# Refining an antibody Fv against ferredoxin

The starting design is an antibody Fv that sits across strands, loops and a short helical stretch of a Pseudomonadota ferredoxin. All structures and binding effects here are predicted, not measured. Numbering is sequential along each chain.

Target: MYVILSSKPGQFRTELVEGLVAVEAYDYLFYGRRTAHFVIAEIAHPVKVKVVEEFGEDVDAASRPAPTINYVPSKFLEQFDTLQGARDALTRLATFGSMDITLAKRDVHARDWRAND

Starting design: VH: EVQLQESGPSLVKPSQTLSLTCSVTGDSLSILMGSWIRKFPGNKLEYMGYIKLSGSAKYHPSLKSRISITRDTSKNQHYLQLSSVTTEDTATYYCANVLLQYWGEGTLVTVSA VL: DIVLTQSPATLSVTPGDSVSLSCRASQSVSDYLHWYQQKSHESPRLLIKYVSTRESGIPSRFSGSGSGTDFTLSINSVETEDFGMYFCQQDYDDLDTFGGGTKLEIK

This is the structural model for those sequences.
């Protein structure tokens, strides 16, 4: 069983938790800019993933409330029986219309992986 | 702050389709994902289903043949359609986020000839 | 479906009394058990999430305990504003379910 963890800069990040094994990671590039980050993880039993609110640059840092943290049951994530099924789901996002969309594969262990910020 | 508001008809005739809209403001997770719940006379709550981040939905088995939950992310709206209604579908209908932390005000729908 | 059975169906109490509301699951829901209050003509209000964590703005007189299949909502020194319906809810399996509710009413 595989799940996709999604993070969107300026909106939210989804963090790995105990019970998930990261397998592959991707940056979603819309006209060259990273607008999302995806992690395909293996899951053996239900877990709660940590979803942390992120604010865009337009939100004044001095007036910003503390970020909301939500623990989201893994059943609300996209689930796949196979790793290839998860890859195919991400590929469909990159083939949408005439838009310049690219999935750039990332090292799941690299510190510049934004979902762990 | 997440806010949700149901809208749609308050009276529907048997055999018709009940159609409701949930307008959402707030965080991006609540705009992308949501749930529908109804409360029957007698205070029984039923979870009807939810829409996932991908736009696919999961439904209560008893409703599976006649329910549709969809969204339009450009309008920040989620939709409920329930076909072939009977008087047993008379209830207050709520939309909520998937964690059921934030609920709309609810809308009473009466199914009556 | 995971069935949540709440008991008692009704509690009649005087303000100042302390009460416990029971929720039993037909199978383990781990700690995926939540408590809601609903007053007349209002939407449900999340009180306690994940068995024992109070939602923001919920008074400390509300507390939750239990694990697996047996869960309790406790209200220490009931206030007049606490009267209404109380529901448990689980989100462990594919679809959420609610308990049948406990009505807390003035004696």
């Amino acid at each position: 069983m595989y799940v996709i963890l999604s993070s969107k800069p300026g909106q939210f990040r989804t963090e790995l938790v105990e019970g998930l094994v990261a397998v592959e990671a991707y940056d979603y590039l819309f006209y060259g800019r990273r607008t999302a980050h995806f992690v395909i993880a293996e899951i053996a039993h239900p877990v709660k993933v940590k979803v942390v609110e992120e604010f865009g640059e337009d939100v004044d840092a001095a007036s910003r409330p503390a970020p909301t943290i939500n623990y989201v049951p893994s059943k609300f994530l996209e689930q796949f029986d196979t790793l290839q099924g998860a890859r195919d789901a991400l590929t469909r996002l990159a083939t949408f219309g005439s838009m310049d969309i690219t999935l750039a594969k990332r090292d799941v262990h690299a510190r510049d992986w934004r979902a762990n910020d | 702050e997440v806010q949700l508001q149901e809208s749609g008809p308050s009276l529907v005739k048997p055999s018709q389709t009940l159609s409701l809209t949930c307008s959402v403001t707030g965080d991006s997770l609540s705009i992308l994902m949501g749930s529908w719940i109804r409360k029957f006379p007698g205070n029984k709550l039923e979870y009807m289903g939810y829409i996932k981040l991908s736009g696919s939905a999961k439904y209560h088995p008893s409703l599976k043949s006649r329910i549709s939950i969809t969204r339009d992310t450009s309008k920040n709206q989620h939709y409920l359609q329930l076909s072939s209604v009977t008087t047993e579908d008379t209830a207050t209908y709520y939309c909520a986020n998937v964690l059921l932390q934030y609920w709309g005000e609810g809308t009473l729908v009466t199914v009556s000839a | 479906d995971i069935v949540l059975t709440q008991s008692p169906a009704t509690l009649s109490v005087t303000p100042g009394d302390s009460v416990s509301l029971s929720c039993r699951a037909s199978q383990s829901v781990s700690d995926y058990l939540h408590w809601y209050q609903q007053k007349s003509h209002e939407s449900p209000r999340l009180l306690i999430k994940y068995v024992s964590t109070r939602e923001s703005g919920i008074p400390s007189r509300f507390s939750g305990s239990g694990s697996g299949t047996d869960f309790t909502l406790s209200i220490n020194s009931v206030e007049t504003e606490d009267f209404g319906m109380y529901f448990c809810q689980q989100d462990y399996d594919d679809l959420d379910t609610f308990g049948g509710g406990t009505k807390l009413e003035i004696k």

At the centre, VH M33, Y50 and V98 surround target F76, while VL D96 forms a salt bridge with target K75. On one flank, VL D31, Y32 and Y50 gather around target K48. Elsewhere, VH S28 meets target Q11 and F12, VH S54 hydrogen-bonds to target E78, and VH L99 rests on target N70 and V72.

Each variant is compared with the baseline, the best design so far.

## VL Y to L at position 50

Problem: Gain, loss or no change from this CDR-L2 mutation?

Solution: A predicted loss, so the baseline stays. The tyrosine lies against target K48 and hydrogen-bonds to the target Y71 backbone. Leucine has neither ring nor hydroxyl and only grazes K48, whose salt bridge with VL D31 also disappears.

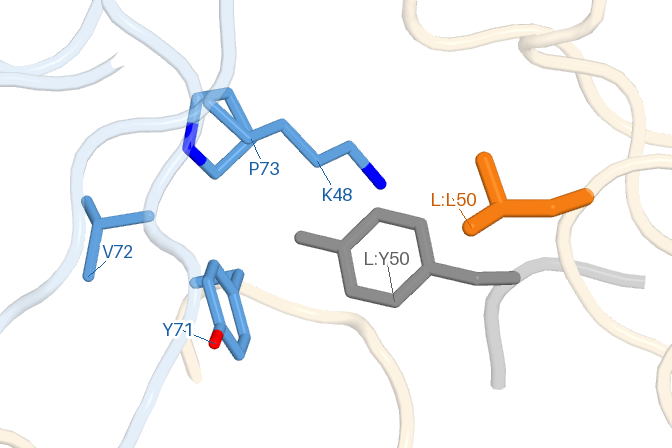
VL Y to L at position 50, with the old side chain gray, the new one orange, and target K48, Y71, V72 and P73 blue. Here and below, any dashes link polar atoms that lie close in one sampled model; a bond that most other predictions lack is treated as absent in the text.

## VH L to F at position 32 and M to E at position 33

Problem: Does this CDR-H1 pair sacrifice binding strength?

Solution: Yes, predicted strength falls sharply, and the pair is dropped. In the baseline, VH L32 brushes target K8 and VH M33 packs against target F76. The variant cannot be placed reliably. Burying a charge beside F76 is plausibly costly, but neither mutation is tested alone.

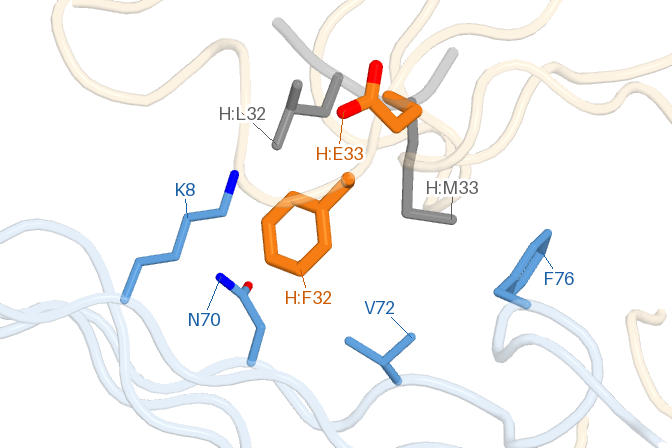
VH L to F at position 32 and M to E at position 33, overlaid on the earlier pose, with target K8, N70, V72 and F76.

## VL D to K at position 94

Problem: Can I order this CDR-L3 mutation without worrying about losing binding?

Solution: Yes, binding is predicted to improve, and this becomes the baseline. The aspartate hardly reaches target K75, whereas the lysine hydrogen-bonds to it through the backbone, replacing similar bonds from VL D91 and D93. VL D91 also settles against target F76. The benefit may lie in how the loop sits.

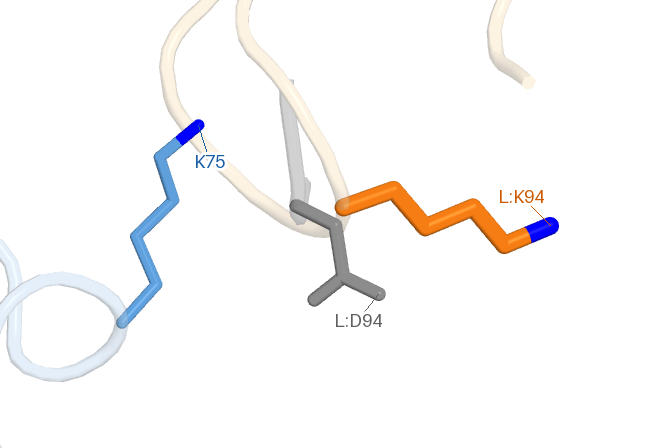
VL D to K at position 94, beside target K75.

## VH L to M at position 32 and VL K to Y at position 94

Problem: How does this pair change binding?

Solution: It erodes predicted binding and is not kept. VH L32 now leans on target F12, while methionine merely skims target K8. VL Y94 preserves the backbone bond to target K75, but VL D91 leaves target F76. Either mutation could be responsible.

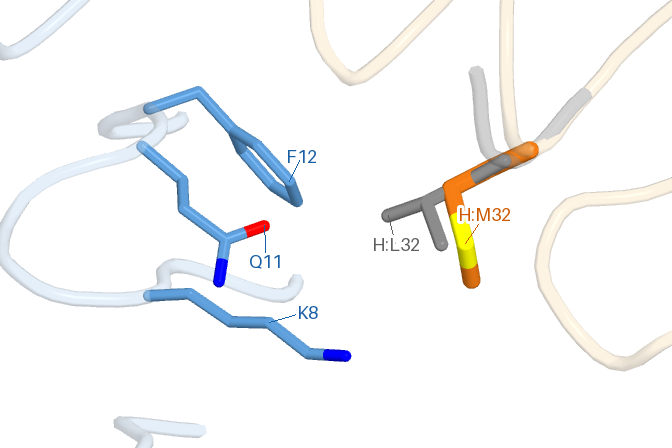
VH L to M at position 32, with target K8, Q11 and F12.

## VH L to S at position 99

Problem: Is this CDR-H3 mutation likely to strengthen binding?

Solution: No, it is expected to weaken it, so leucine stays. Leucine packs against target N70, but serine makes no lasting contact, probably because it is too short to fill the space.

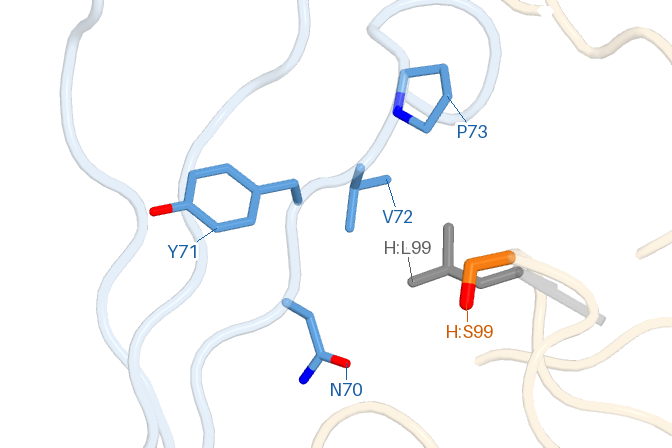
VH L to S at position 99, with target N70 through P73.

## VL K to D at position 94 and D to A at position 96

Problem: Gain, loss or no change from this CDR-L3 pair?

Solution: A computed loss, and the baseline holds. Position 94 gives up its backbone bond to target K75, although VL D93 regains one. Alanine cannot replace the salt bridge from VL D96 to that lysine. The missing charge probably matters, but the variant also undoes an earlier gain.

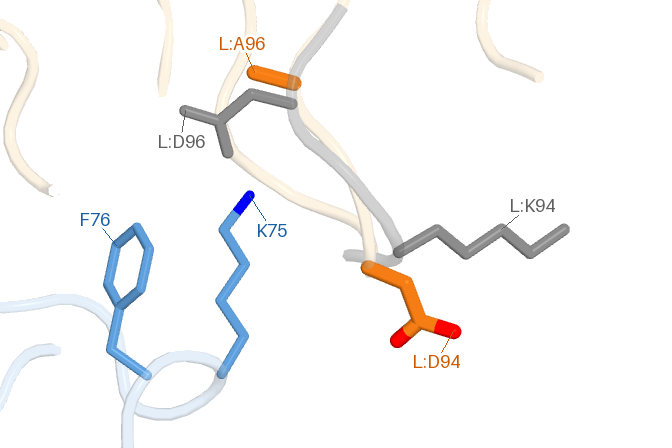
VL K to D at position 94 and D to A at position 96, with target K75 and F76.

## VH L to I at position 29 and VL K to D at position 94

Problem: Do these mutations sacrifice binding strength?

Solution: Yes, the predicted loss is large, and both are discarded. VH L29, in CDR-H1, lightly touches target V51, N70 and V72, and VL K94 bonds to target K75. The variant has no dependable placement, so contacts cannot explain the drop. Isoleucine's branching near the backbone may add to the cost of reverting position 94.

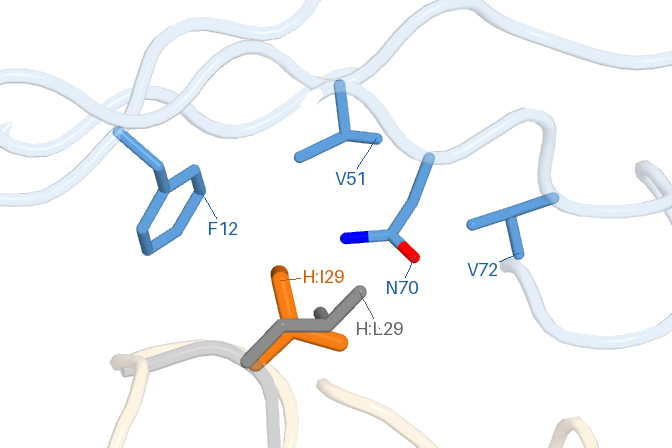
VH L to I at position 29, with target F12, V51, N70 and V72.

## VH L to E at position 53 and VL D to Q at position 91

Problem: Can I order this pair without fear of losing binding?

Solution: Yes, modelled binding improves, and both enter the baseline. In CDR-H2, position 53 trades packing on target F12 for a hydrogen bond to target S6 and a salt bridge with target K8, natural partners for a carboxylate. VL Q91 lies against target F76, as the aspartate does. The new polar contacts are a plausible cause, though neither mutation is isolated.

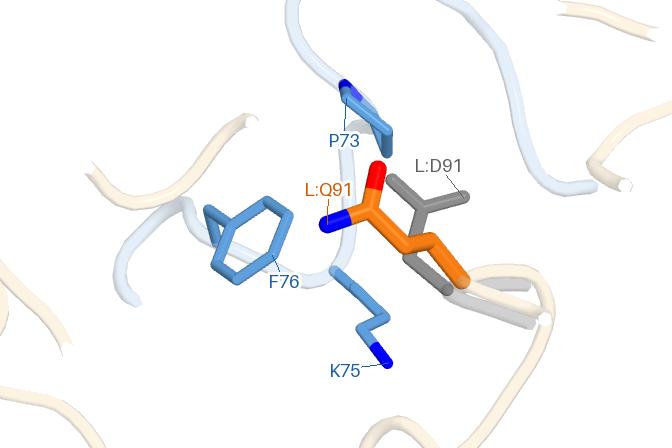
VL D to Q at position 91, with target P73, K75 and F76.

## VL D to N at position 31 and Y to D at position 32

Problem: Briefly, what does this CDR-L1 pair do to binding?

Solution: It severely erodes predicted binding and is rejected. The salt bridge with target K48 moves from VL position 31 to 32, leaving the asparagine without a stable partner. Gone are the tyrosine's packing on target K48 and P73 and its hydrogen bond to the target V47 backbone. A relocated charge apparently cannot replace them.

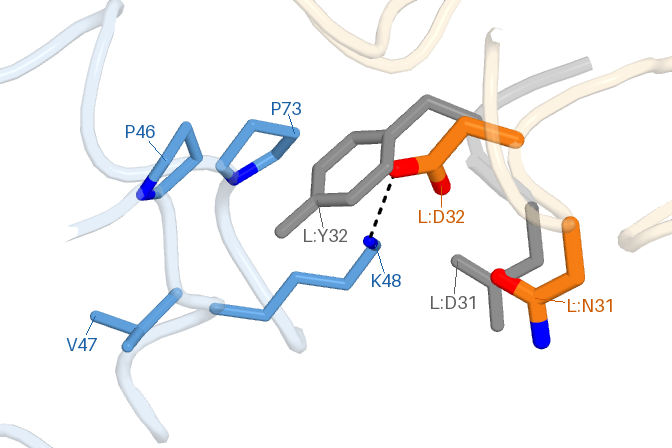
VL D to N at position 31 and Y to D at position 32, with target P46, V47, K48 and P73.

## VH S to L at position 28

Problem: Is this CDR-H1 mutation likely to strengthen binding?

Solution: No, predicted binding weakens, so serine stays. Serine touches target Q11. Leucine reaches both Q11 and F12, but VH L32 loses its own hold on F12. The larger side chain may simply displace a useful neighbour.

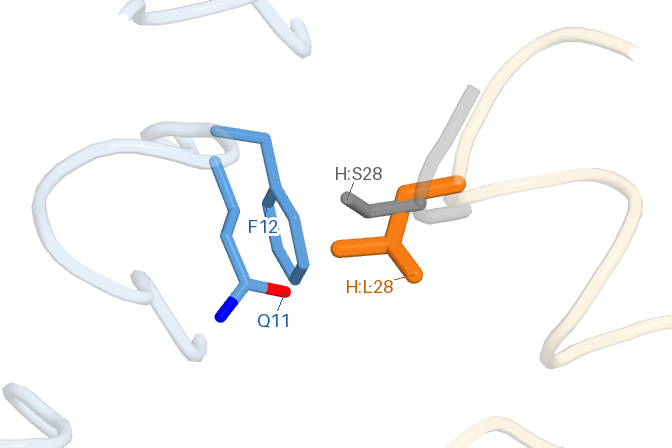
VH S to L at position 28, with target Q11 and F12.

## VH S to N at position 56

Problem: Gain, loss or no change from this CDR-H2 mutation?

Solution: Essentially no predicted change, and the baseline stands. Both small polar residues hydrogen-bond to target E78, which may make them interchangeable. Asparagine adds some packing there, while VH L99 slips off target V72.

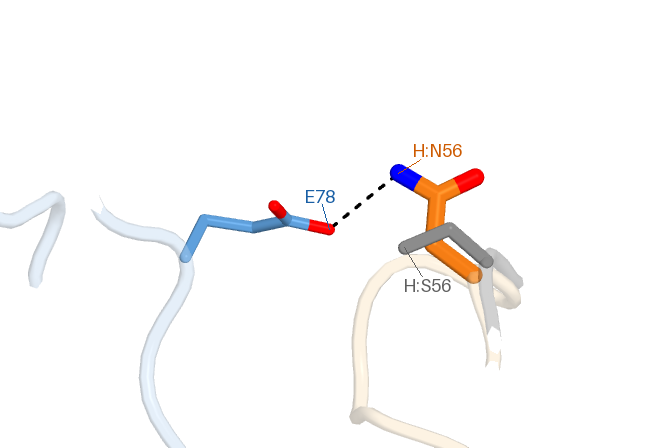
VH S to N at position 56, beside target E78.

## VL Y to I at position 32

Problem: Does this CDR-L1 mutation sacrifice binding strength?

Solution: Yes, computed strength falls, so tyrosine stays. Isoleucine retains contact with target P73 but loses target K48 and the bond to the V47 backbone. Several VH contacts also vanish. Hydrophobicity alone seems insufficient here.

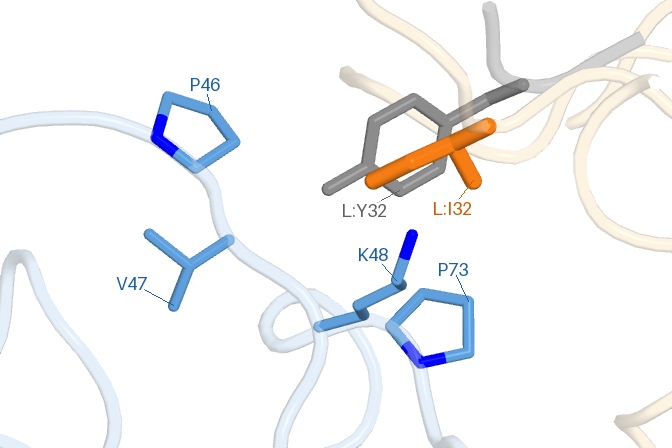
VL Y to I at position 32, with target P46, V47, K48 and P73.

## VL V to A at position 51 and D to P at position 93

Problem: Can I order these mutations without risking binding?

Solution: Yes, binding is expected to improve, and both are carried forward. In CDR-L3, an aspartate that scarcely meets target K75 becomes a proline nestled against target P46. Position 51, in CDR-L2, has no persistent contact either way, but neighbouring VL Y50 gains packing on target Y71 and P73. VH Q101 also bonds to target N70. Proline may steady its loop, though the credit cannot be divided.

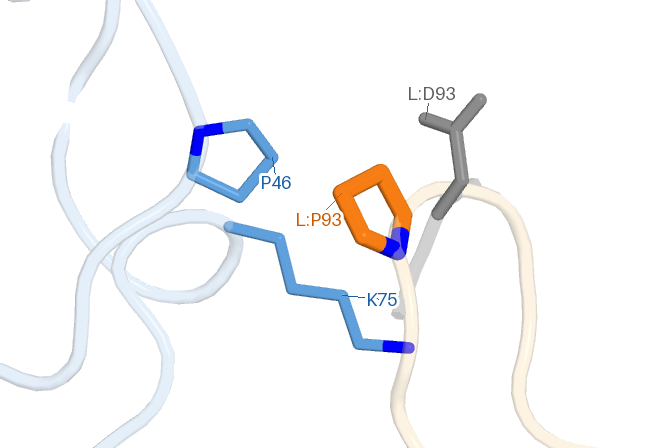
VL D to P at position 93, with target P46 and K75.

## VL Y to D at position 32

Problem: In short, how does this mutation alone change binding?

Solution: It greatly erodes modelled binding and is set aside. Tyrosine packs against target K48 and P73, which aspartate only grazes, and VL Y50 loses its packing on target Y71 and P73. The ring probably supports this whole patch.

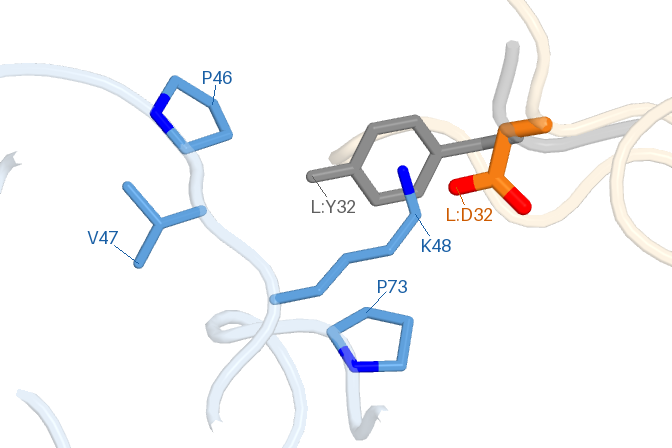
VL Y to D at position 32, with target P46, V47, K48 and P73.

## VH S to L at position 28 and L to I at position 99

Problem: Is this pair likely to strengthen binding?

Solution: No, it is predicted to be about neutral, so the baseline remains. VH L28 keeps serine's packing on target Q11 and F12, exchanging the Q11 hydrogen bond for contact with target K8. VH I99 covers target N70 and V72 as leucine does. The earlier penalty for VH L28 may be offset by isoleucine or by the changed baseline.

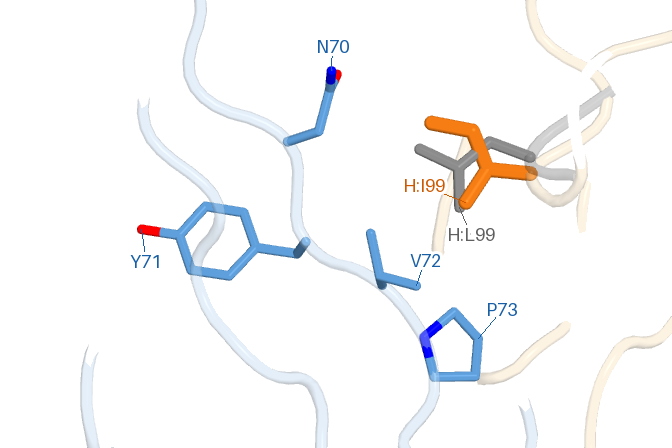
VH L to I at position 99, with target N70 through P73.

## What this target wants

The best design carries VH E53 and VL A51, Q91, P93 and K94. It is predicted to bind far better than the start, with a confidently modelled interface.

Final design: VH: EVQLQESGPSLVKPSQTLSLTCSVTGDSLSILMGSWIRKFPGNKLEYMGYIKESGSAKYHPSLKSRISITRDTSKNQHYLQLSSVTTEDTATYYCANVLLQYWGEGTLVTVSA VL: DIVLTQSPATLSVTPGDSVSLSCRASQSVSDYLHWYQQKSHESPRLLIKYASTRESGIPSRFSGSGSGTDFTLSINSVETEDFGMYFCQQQYPKLDTFGGGTKLEIK

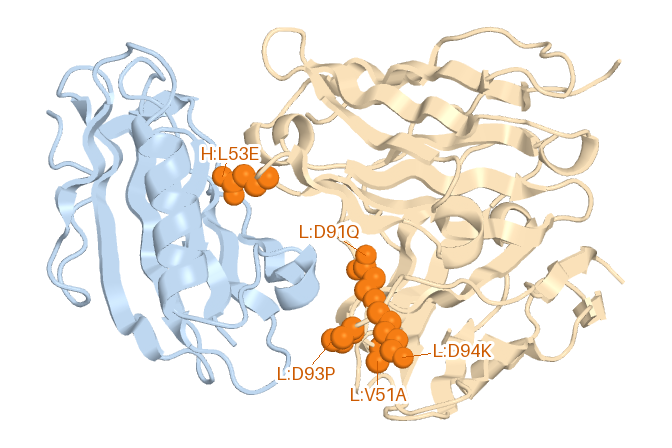
The final complex, with the target pale blue, the binder pale orange, and side chains that differ from the start as orange spheres.

The predictions favor tyrosines at VL 32 and 50 against target K48 and P73, and hydrophobic VH M33, Y50 and V98 around target F76. They favor acids facing the target's lysines: VL D31 for K48, VL D96 for K75 and VH E53 for K8. VH 99 appears to need a sizeable aliphatic side chain over target N70 and V72. The preferred CDR-L3 offers backbone hydrogen bonds to target K75, with lysine at VL 94 and proline at VL 93 beside target P46.

The predictions argue against replacing either of those VL tyrosines, especially with an acid at 32, against shrinking VH 99 and, less certainly, against putting a charge at VH 33.